# Substitutions in a minibinder against holo-[acyl-carrier-protein] synthase

The target was bacterial holo-[acyl-carrier-protein] synthase.

Target sequence: MIGCDIIVCSRIEKIYKKHKMLFLDKFLSKQEQSYIKNTNTLAGFWAIKEAASKALGVGISKECSFFDIIISKDNKNAPHISFSQKVMQEFNIKSASVSVAHDGGFAIAVVAIETKQG

Starting binder: SIEEVARYLAREMREFIRENQEYLMEGYRRLIMPVPFEGRTYIFTLTSERRREGDEPVLELRASLREVKQ

Computed backbone of the complex, before any changes:
Amino acid sequence: MIGCDIIVCSRIEKIYKKHKMLFLDKFLSKQEQSYIKNTNTLAGFWAIKEAASKALGVGISKECSFFDIIISKDNKNAPHISFSQKVMQEFNIKSASVSVAHDGGFAIAVVAIETKQG
Amino acid sequence: SIEEVARYLAREMREFIRENQEYLMEGYRRLIMPVPFEGRTYIFTLTSERRREGDEPVLELRASLREVKQ
Repeated sequence: MIGCDIIVCSRIEKIYKKHKMLFLDKFLSKQEQSYIKNTNTLAGFWAIKEAASKALGVGISKECSFFDIIISKDNKNAPHISFSQKVMQEFNIKSASVSVAHDGGFAIAVVAIETKQG
Repeated sequence: SIEEVARYLAREMREFIRENQEYLMEGYRRLIMPVPFEGRTYIFTLTSERRREGDEPVLELRASLREVKQ
């Protein structure tokens, strides 16, 4: 399964400047918020979660909320994704990978998901 | 691997957006890029549309990515 998203970073910046923590609390856990150093990273995290939900075929929905998708960083500061136990089981997920790029004021994410059915 | 697929497609999408940035910023664009990788073909579709949210102009980008079944 595969999904992608693209976001204009300045659109995310505008929303963040207006709403601050209310915006972050809508789609990020406190742990995830701790990784945010600038609005480019914030836009990247939005793109990751949207791409993951699209890879599952459902988008951000009752089946897969923003909080069912969990972003972490490894010791090389590379982003990784995991899912809630509910989503892992419902979609039969074996593994997932994410790649993020920033260029020209855009954030770009691709999520690839392997299911256990092969 | 899924890591290689995600990395390759993200790179190809970035280059495609870079090459078409001026057209995308105009709005009202639909761009389609087939991407072959390791015996599979992926279709990346990108649309840009100028919309208004209240009185503010907003550039809306919509992207999709799917694998073509052989």

All structures and binding outcomes described here were computed rather than measured.

Mutant 1. Changing glutamine 21 to arginine and leucine 65 to isoleucine left predicted affinity about level with the parent, the best design so far. In the binder's first helix, Arg21 kept glutamine's hydrogen bond to the backbone of target Gly104 and its packing on Phe106. On the third strand, Ile65 still met target Ile2, Gly3 and Cys4 but lost Val110. The starting design remained the parent.

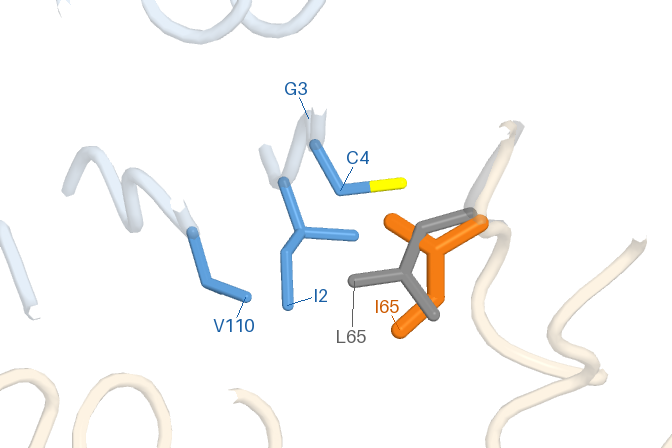
Leucine 65 to isoleucine beside target Ile2, Gly3, Cys4 and Val110, with the old side chain gray, the new one orange and target residues blue. Each close-up shows one of several predicted models, with close polar atoms joined by dashes; some don't hold up in repeat predictions, and the text doesn't count them.

Mutant 2. After isoleucine 2 to leucine and glutamine 21 to arginine, modelled binding was essentially unchanged. At the start of the helix, Leu2 traded target Ser97 for Ile113 while staying against Ser95, Ala96, Ala112 and Glu114. Arg21 again held the Gly104 backbone. Either hydrophobic isomer seemed to suit position 2.

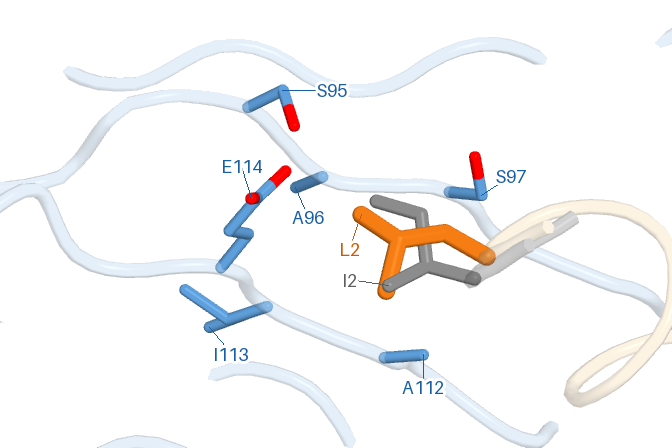
Isoleucine 2 to leucine, with target Ser95, Ala96, Ser97, Ala112, Ile113 and Glu114.

Mutant 3. Methionine 13 to isoleucine with lysine 69 to proline was predicted to help binding. Ile13, in the helix, kept target Cys4 and Ile108 but gave up Val110. Binder Phe44 gained target Ile6, while binder Tyr42 lost target Ile2. Loop position 69 had no lasting contact before or after. A less flexible hydrophobic side chain or a stiffer loop may have helped, but the effects were not separated. This mutant became the parent.

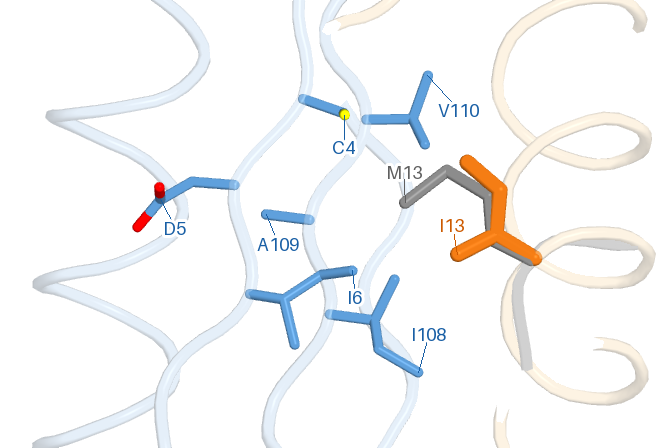
Methionine 13 to isoleucine, with target Cys4, Ile6, Ile108 and Val110.

Mutant 4. Together, arginine 14 to glutamine, leucine 46 to phenylalanine and alanine 63 to arginine sharply lowered predicted affinity. Gln14 left target Ile108 but hydrogen-bonded to Asp103 and the His102 backbone. Phe46, on the second strand, only grazed target Ile6, where leucine had packed. Arg63 lost alanine's packing on Ile6 and its backbone hydrogen bond to target Lys54, and binder Gln21 came away from Gly104 and Phe106. The bulkier strand residues may have pushed the surfaces apart.

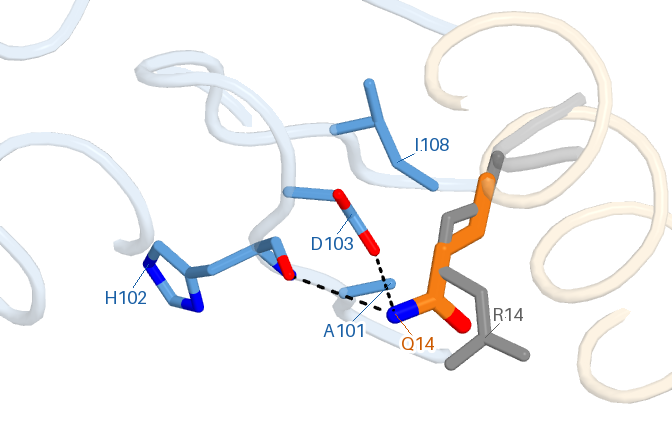
Arginine 14 to glutamine, with target Ala101, His102, Asp103 and Ile108.

Mutant 5. With alanine 6 to methionine, leucine 46 to proline and leucine 65 to isoleucine, binding was expected to be far weaker than the parent's. No reliable placement on the target emerged, so new contacts could not be read. Ile65 had been tolerated earlier. Proline, lacking a backbone NH, could have disrupted the second strand, or methionine could have crowded the spot where alanine met target Ser97.

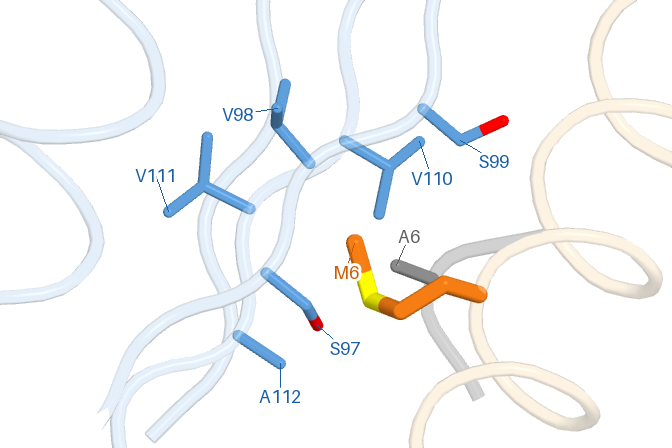
Alanine 6 to methionine, with target Ser97, Val98, Ser99 and Val110.

Mutant 6. Arginine 7 to glutamate with leucine 65 to isoleucine was neither a gain nor a loss in predicted binding. Helix position 7 only brushed target Ser99 with either charge, which may explain the indifference. Ile65 again gave up target Val110 at no evident cost.

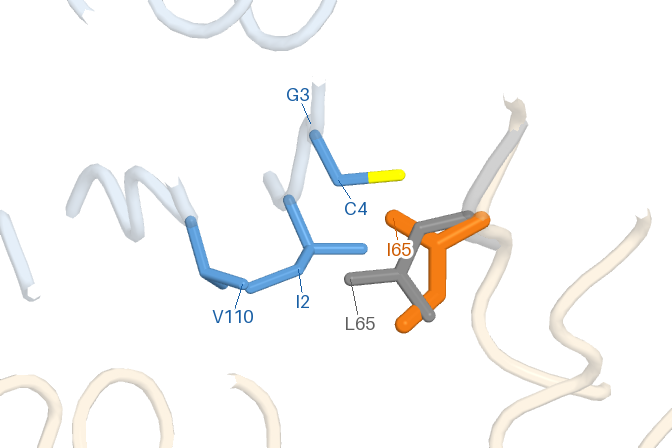
Leucine 65 to isoleucine, with target Ile2, Gly3, Cys4 and Val110.

Mutant 7. Substituting alanine 6 to threonine, leucine 9 to methionine and phenylalanine 44 to methionine brought a decline in computed affinity. Thr6 packed more widely than alanine and hydrogen-bonded to target Ser97 and Ser99. However, Met9 lost target Ile2, and Met44, on the second strand, lost Cys4 and Ile6. Binder Ala10 and Leu65 also left target Val110. The new polar bonds apparently could not offset the lost hydrophobic packing.

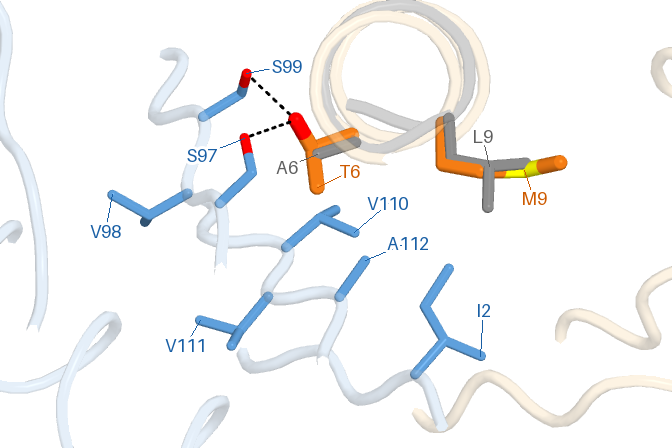
Alanine 6 to threonine and leucine 9 to methionine, with target Ile2, Ser97, Ser99 and Val110.

Mutant 8. After alanine 6 to isoleucine, arginine 14 to methionine and methionine 25 to valine, predicted binding stayed about the same. Ile6 extended onto target Val98, Ser99 and Val110, while binder Ile2 lost Ser95, Ala96 and Ser97, possibly an even trade. Met14 kept arginine's packing and added target His102 and Phe106, suggesting that the charge was dispensable. Val25 gave up only a marginal touch on Phe106.

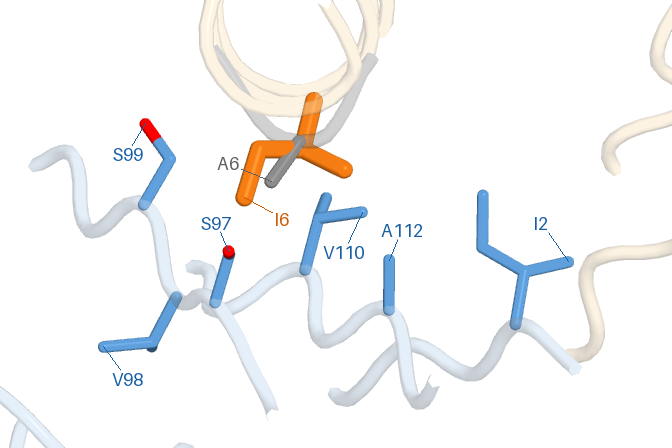
Alanine 6 to isoleucine, with target Ser97, Val98, Ser99 and Val110.

Mutant 9. The combination of glutamate 3 to alanine, glutamine 21 to arginine and glutamate 60 to valine was neutral for modelled binding. Ala3 loosened the helix's contact with target Ser97, and Arg21 preserved the interactions with Gly104 and Phe106. Position 60, on the third strand, hardly reached target Arg11 either way, so neither acidic side chain seemed essential.

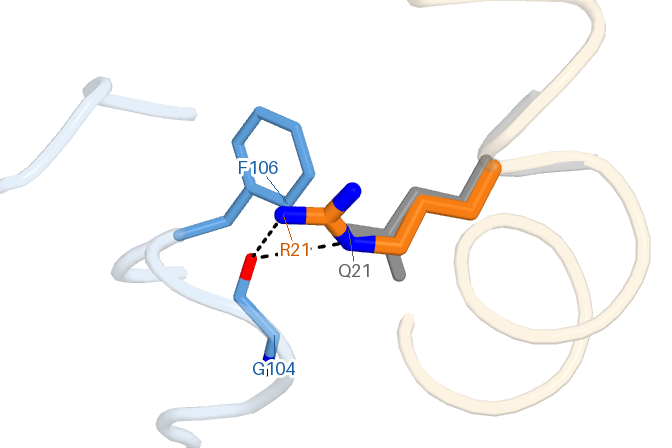
Glutamine 21 to arginine, with target Gly104 and Phe106.

Mutant 10. Isoleucine 2 to leucine, glutamate 3 to alanine and glutamate 60 to valine kept predicted affinity where it was. Leu2 again shifted from target Ser97 to Ile113. Ala3 made a backbone hydrogen bond to Ser97 in place of glutamate's packing, binder Ala6 lost that serine, and Val60 stayed peripheral. This end of the helix appeared to tolerate small rearrangements.

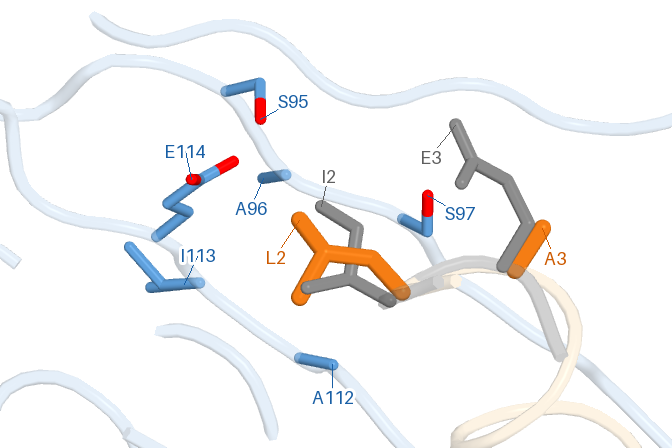
Isoleucine 2 to leucine and glutamate 3 to alanine, with target Ser95, Ser97, Ala112 and Ile113.

Mutant 11. For alanine 6 to isoleucine, arginine 51 to glutamate and glutamate 67 to tryptophan, expected binding fell far below the parent's. The complex could not be modelled with confidence. Ile6 had been accommodated in mutant 8, which cast suspicion on the strand substitutions or the combination. Arg51 had made no stable contact and Glu67 had only skimmed target Ile2, so the old contacts did not explain the drop.

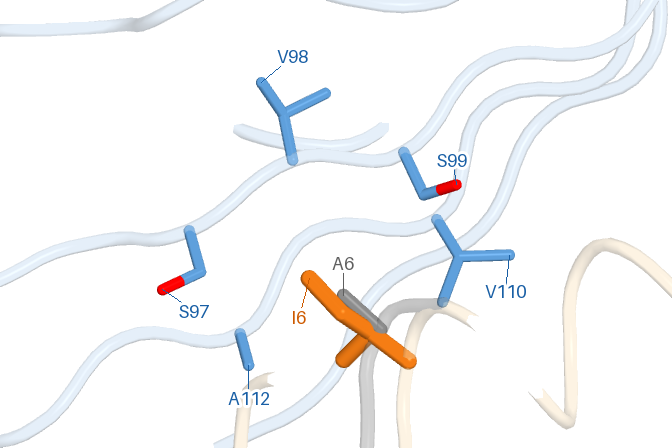
Alanine 6 to isoleucine, with target Ser97, Val98, Ser99, Val110 and Ala112.

Mutant 12. In predicted binding, glutamate 60 to aspartate with leucine 65 to valine was neither a step forward nor back. Asp60 turned a glancing contact with target Arg11 into a salt bridge, and binder Ile13 gained target Ile6. Val65, like isoleucine, retained target Ile2, Gly3 and Cys4 without Val110. The added salt bridge brought no evident net benefit.

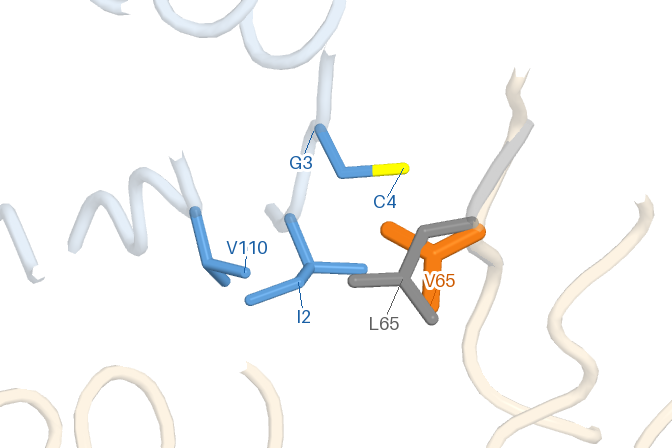
Leucine 65 to valine, with target Ile2, Gly3, Cys4 and Val110.

Mutant 13. Glutamate 3 to serine and arginine 14 to valine produced no real departure from the parent's computed affinity. Ser3 made only faint contact with target Ser97, and binder Ala6 lost it. Val14 gave up target Ala101 but kept Asp103 and Ile108. Like methionine, valine suggested that nonpolar packing sufficed here.

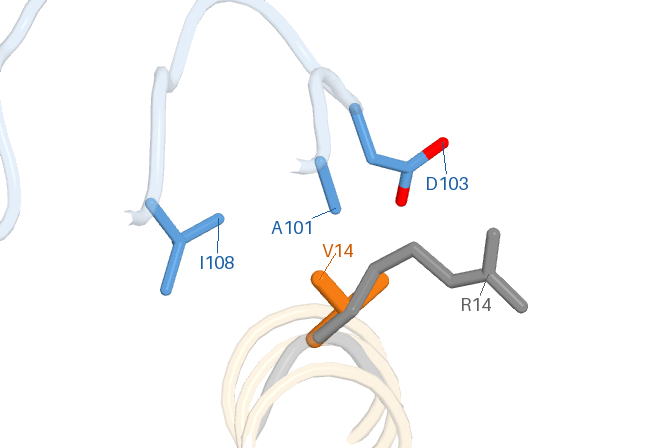
Arginine 14 to valine, with target Ala101, Asp103 and Ile108.

Mutant 14. After alanine 6 to aspartate, arginine 7 to alanine and glutamate 56 to lysine, predicted binding was greatly reduced. The binder sat differently, with Asp6 leaving target Ser97 for a salt bridge to Arg11 and Ala7 making no steady contact. Lys56 lost glutamate's salt bridge to target Lys14 and lay loosely by Lys94 and Ser95. Burying an acid at position 6, or facing Lys14 with a like charge, probably disfavored the original arrangement.

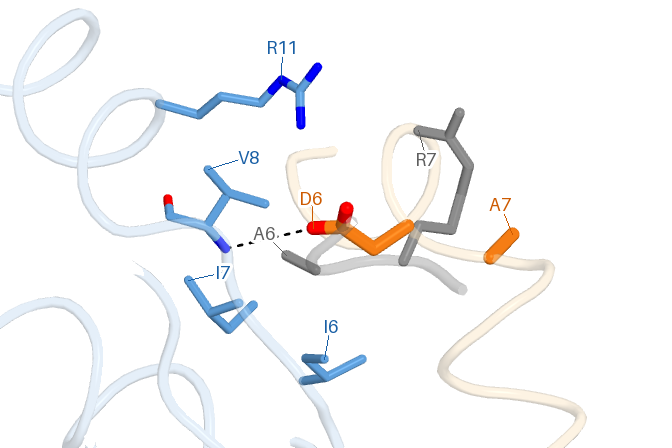
Alanine 6 to aspartate and arginine 7 to alanine, with the old binder laid onto the new pose beside target Ile6, Ile7, Val8 and Arg11.

Mutant 15. Glutamine 21 to asparagine with alanine 63 to arginine was predicted to hurt binding badly. The shorter Asn21 lost the hydrogen bond to target Gly104 and scarcely reached Phe106. Arg63 formed a salt bridge with target Asp5, but lost the Ile6 packing and the backbone bond to Lys54, whose positive charge now lay close by. Both mutants carrying Arg63 had fared poorly, although neither isolated it.

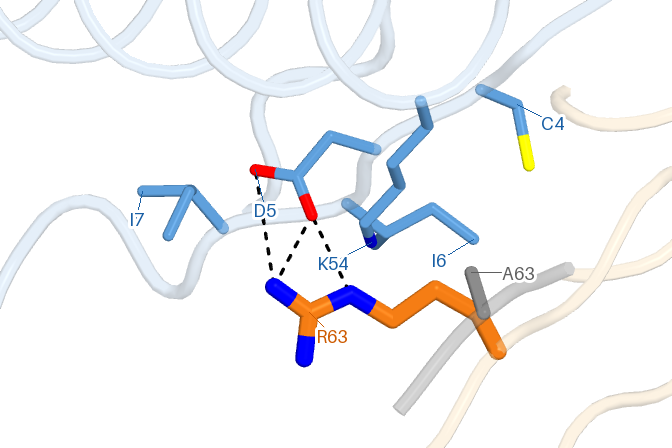
Alanine 63 to arginine, with target Asp5, Ile6 and Lys54.

Mutant 16. Phenylalanine 44 to methionine and arginine 51 to tyrosine lowered modelled affinity by a large margin. As in mutant 7, Met44 did not hold target Cys4 and Ile6. Tyr51 added only a light touch on target Arg11, and binder Gln21 lost Gly104 and Phe106. The repeat suggested that the aromatic ring filled space that methionine could not.

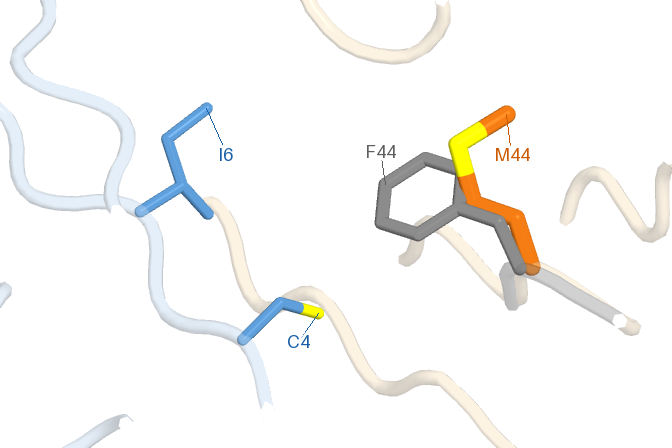
Phenylalanine 44 to methionine, with target Cys4 and Ile6.

Mutant 17. With isoleucine 17 to valine, arginine 18 to isoleucine and arginine 51 to isoleucine, binding was expected to be stronger than the parent's. In the helix, Val17 kept target Phe106 but lost Ile6 and Ile108, and Ile18 replaced the salt bridge to Asp103 with packing. Ile51 lay at the fringe of target Arg11. The contacts did not explain the gain, although removing positive charge near Arg11 may have contributed. This mutant became the parent.

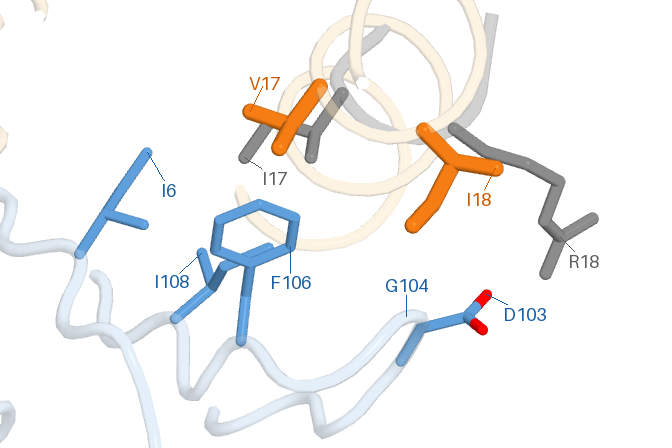
Isoleucine 17 to valine and arginine 18 to isoleucine, with target Ile6, Asp103, Phe106 and Ile108.

Mutant 18. Leucine 46 to phenylalanine, glutamate 53 to valine and leucine 59 to phenylalanine made a step backward in predicted binding. Phe46 still packed on target Ile6, but binder Leu61 no longer did. Val53 lost the salt bridge to target Arg11, and Phe59 lost leucine's contact with Val8. Either the missing charge or poorly fitting rings could have been responsible.

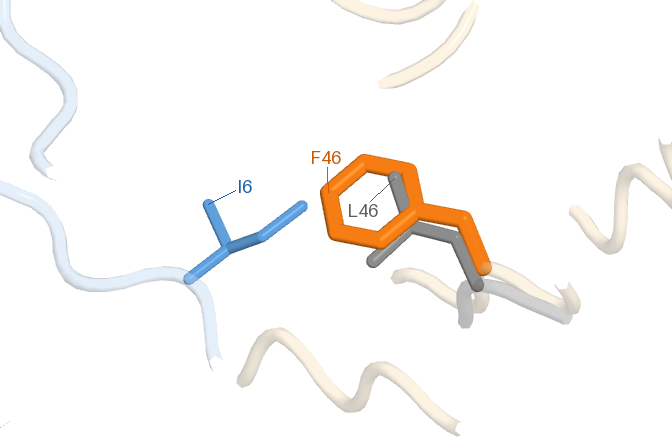
Leucine 46 to phenylalanine, with target Ile6.

The best design was mutant 17, with predicted binding far better than the start's and a confidently modelled interface. It carried methionine 13 to isoleucine, isoleucine 17 to valine, arginine 18 to isoleucine, arginine 51 to isoleucine and lysine 69 to proline.

Final binder: SIEEVARYLAREIREFVIENQEYLMEGYRRLIMPVPFEGRTYIFTLTSERIREGDEPVLELRASLREVPQ

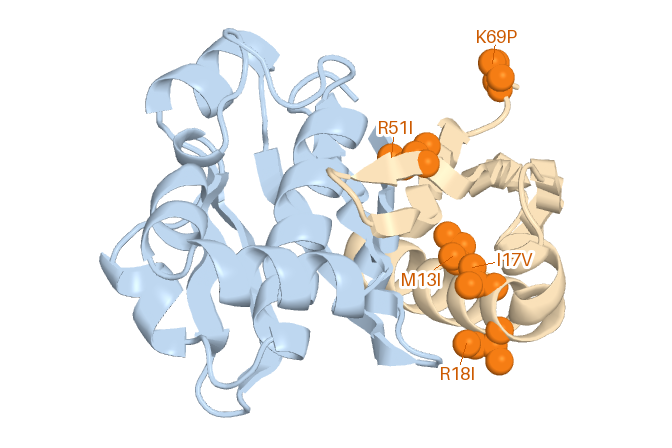
The final complex, with the target pale blue, the binder pale orange and the side chains that differ from the start as orange spheres.

The predictions favored hydrophobic cover over target Ile2, Cys4, Ile6, Val8, Phe106, Ile108 and Val110. The binder's helix supplied Leu9, Ala10, Ile13 and Val17, and its strands supplied Phe44, Leu46, Leu59, Leu61 and a small Ala63, whose backbone bonded to target Lys54. Position 2 accepted isoleucine or leucine, and position 65 leucine, isoleucine or valine. At the edges, the models favored glutamine or arginine at 21, long enough to reach the target Gly104 backbone, and acids at 53 and 56 facing target Arg11 and Lys14. Binder positions 14 and 18 did not need a positive charge beside target Asp103.

The predictions argued against aspartate at binder position 6, asparagine at 21, methionine at 44, proline or phenylalanine at 46, lysine at 56 and arginine at 63, though each was tested only alongside other substitutions. Overall, they favored preserving the hydrophobic fit over adding polar bonds at its expense.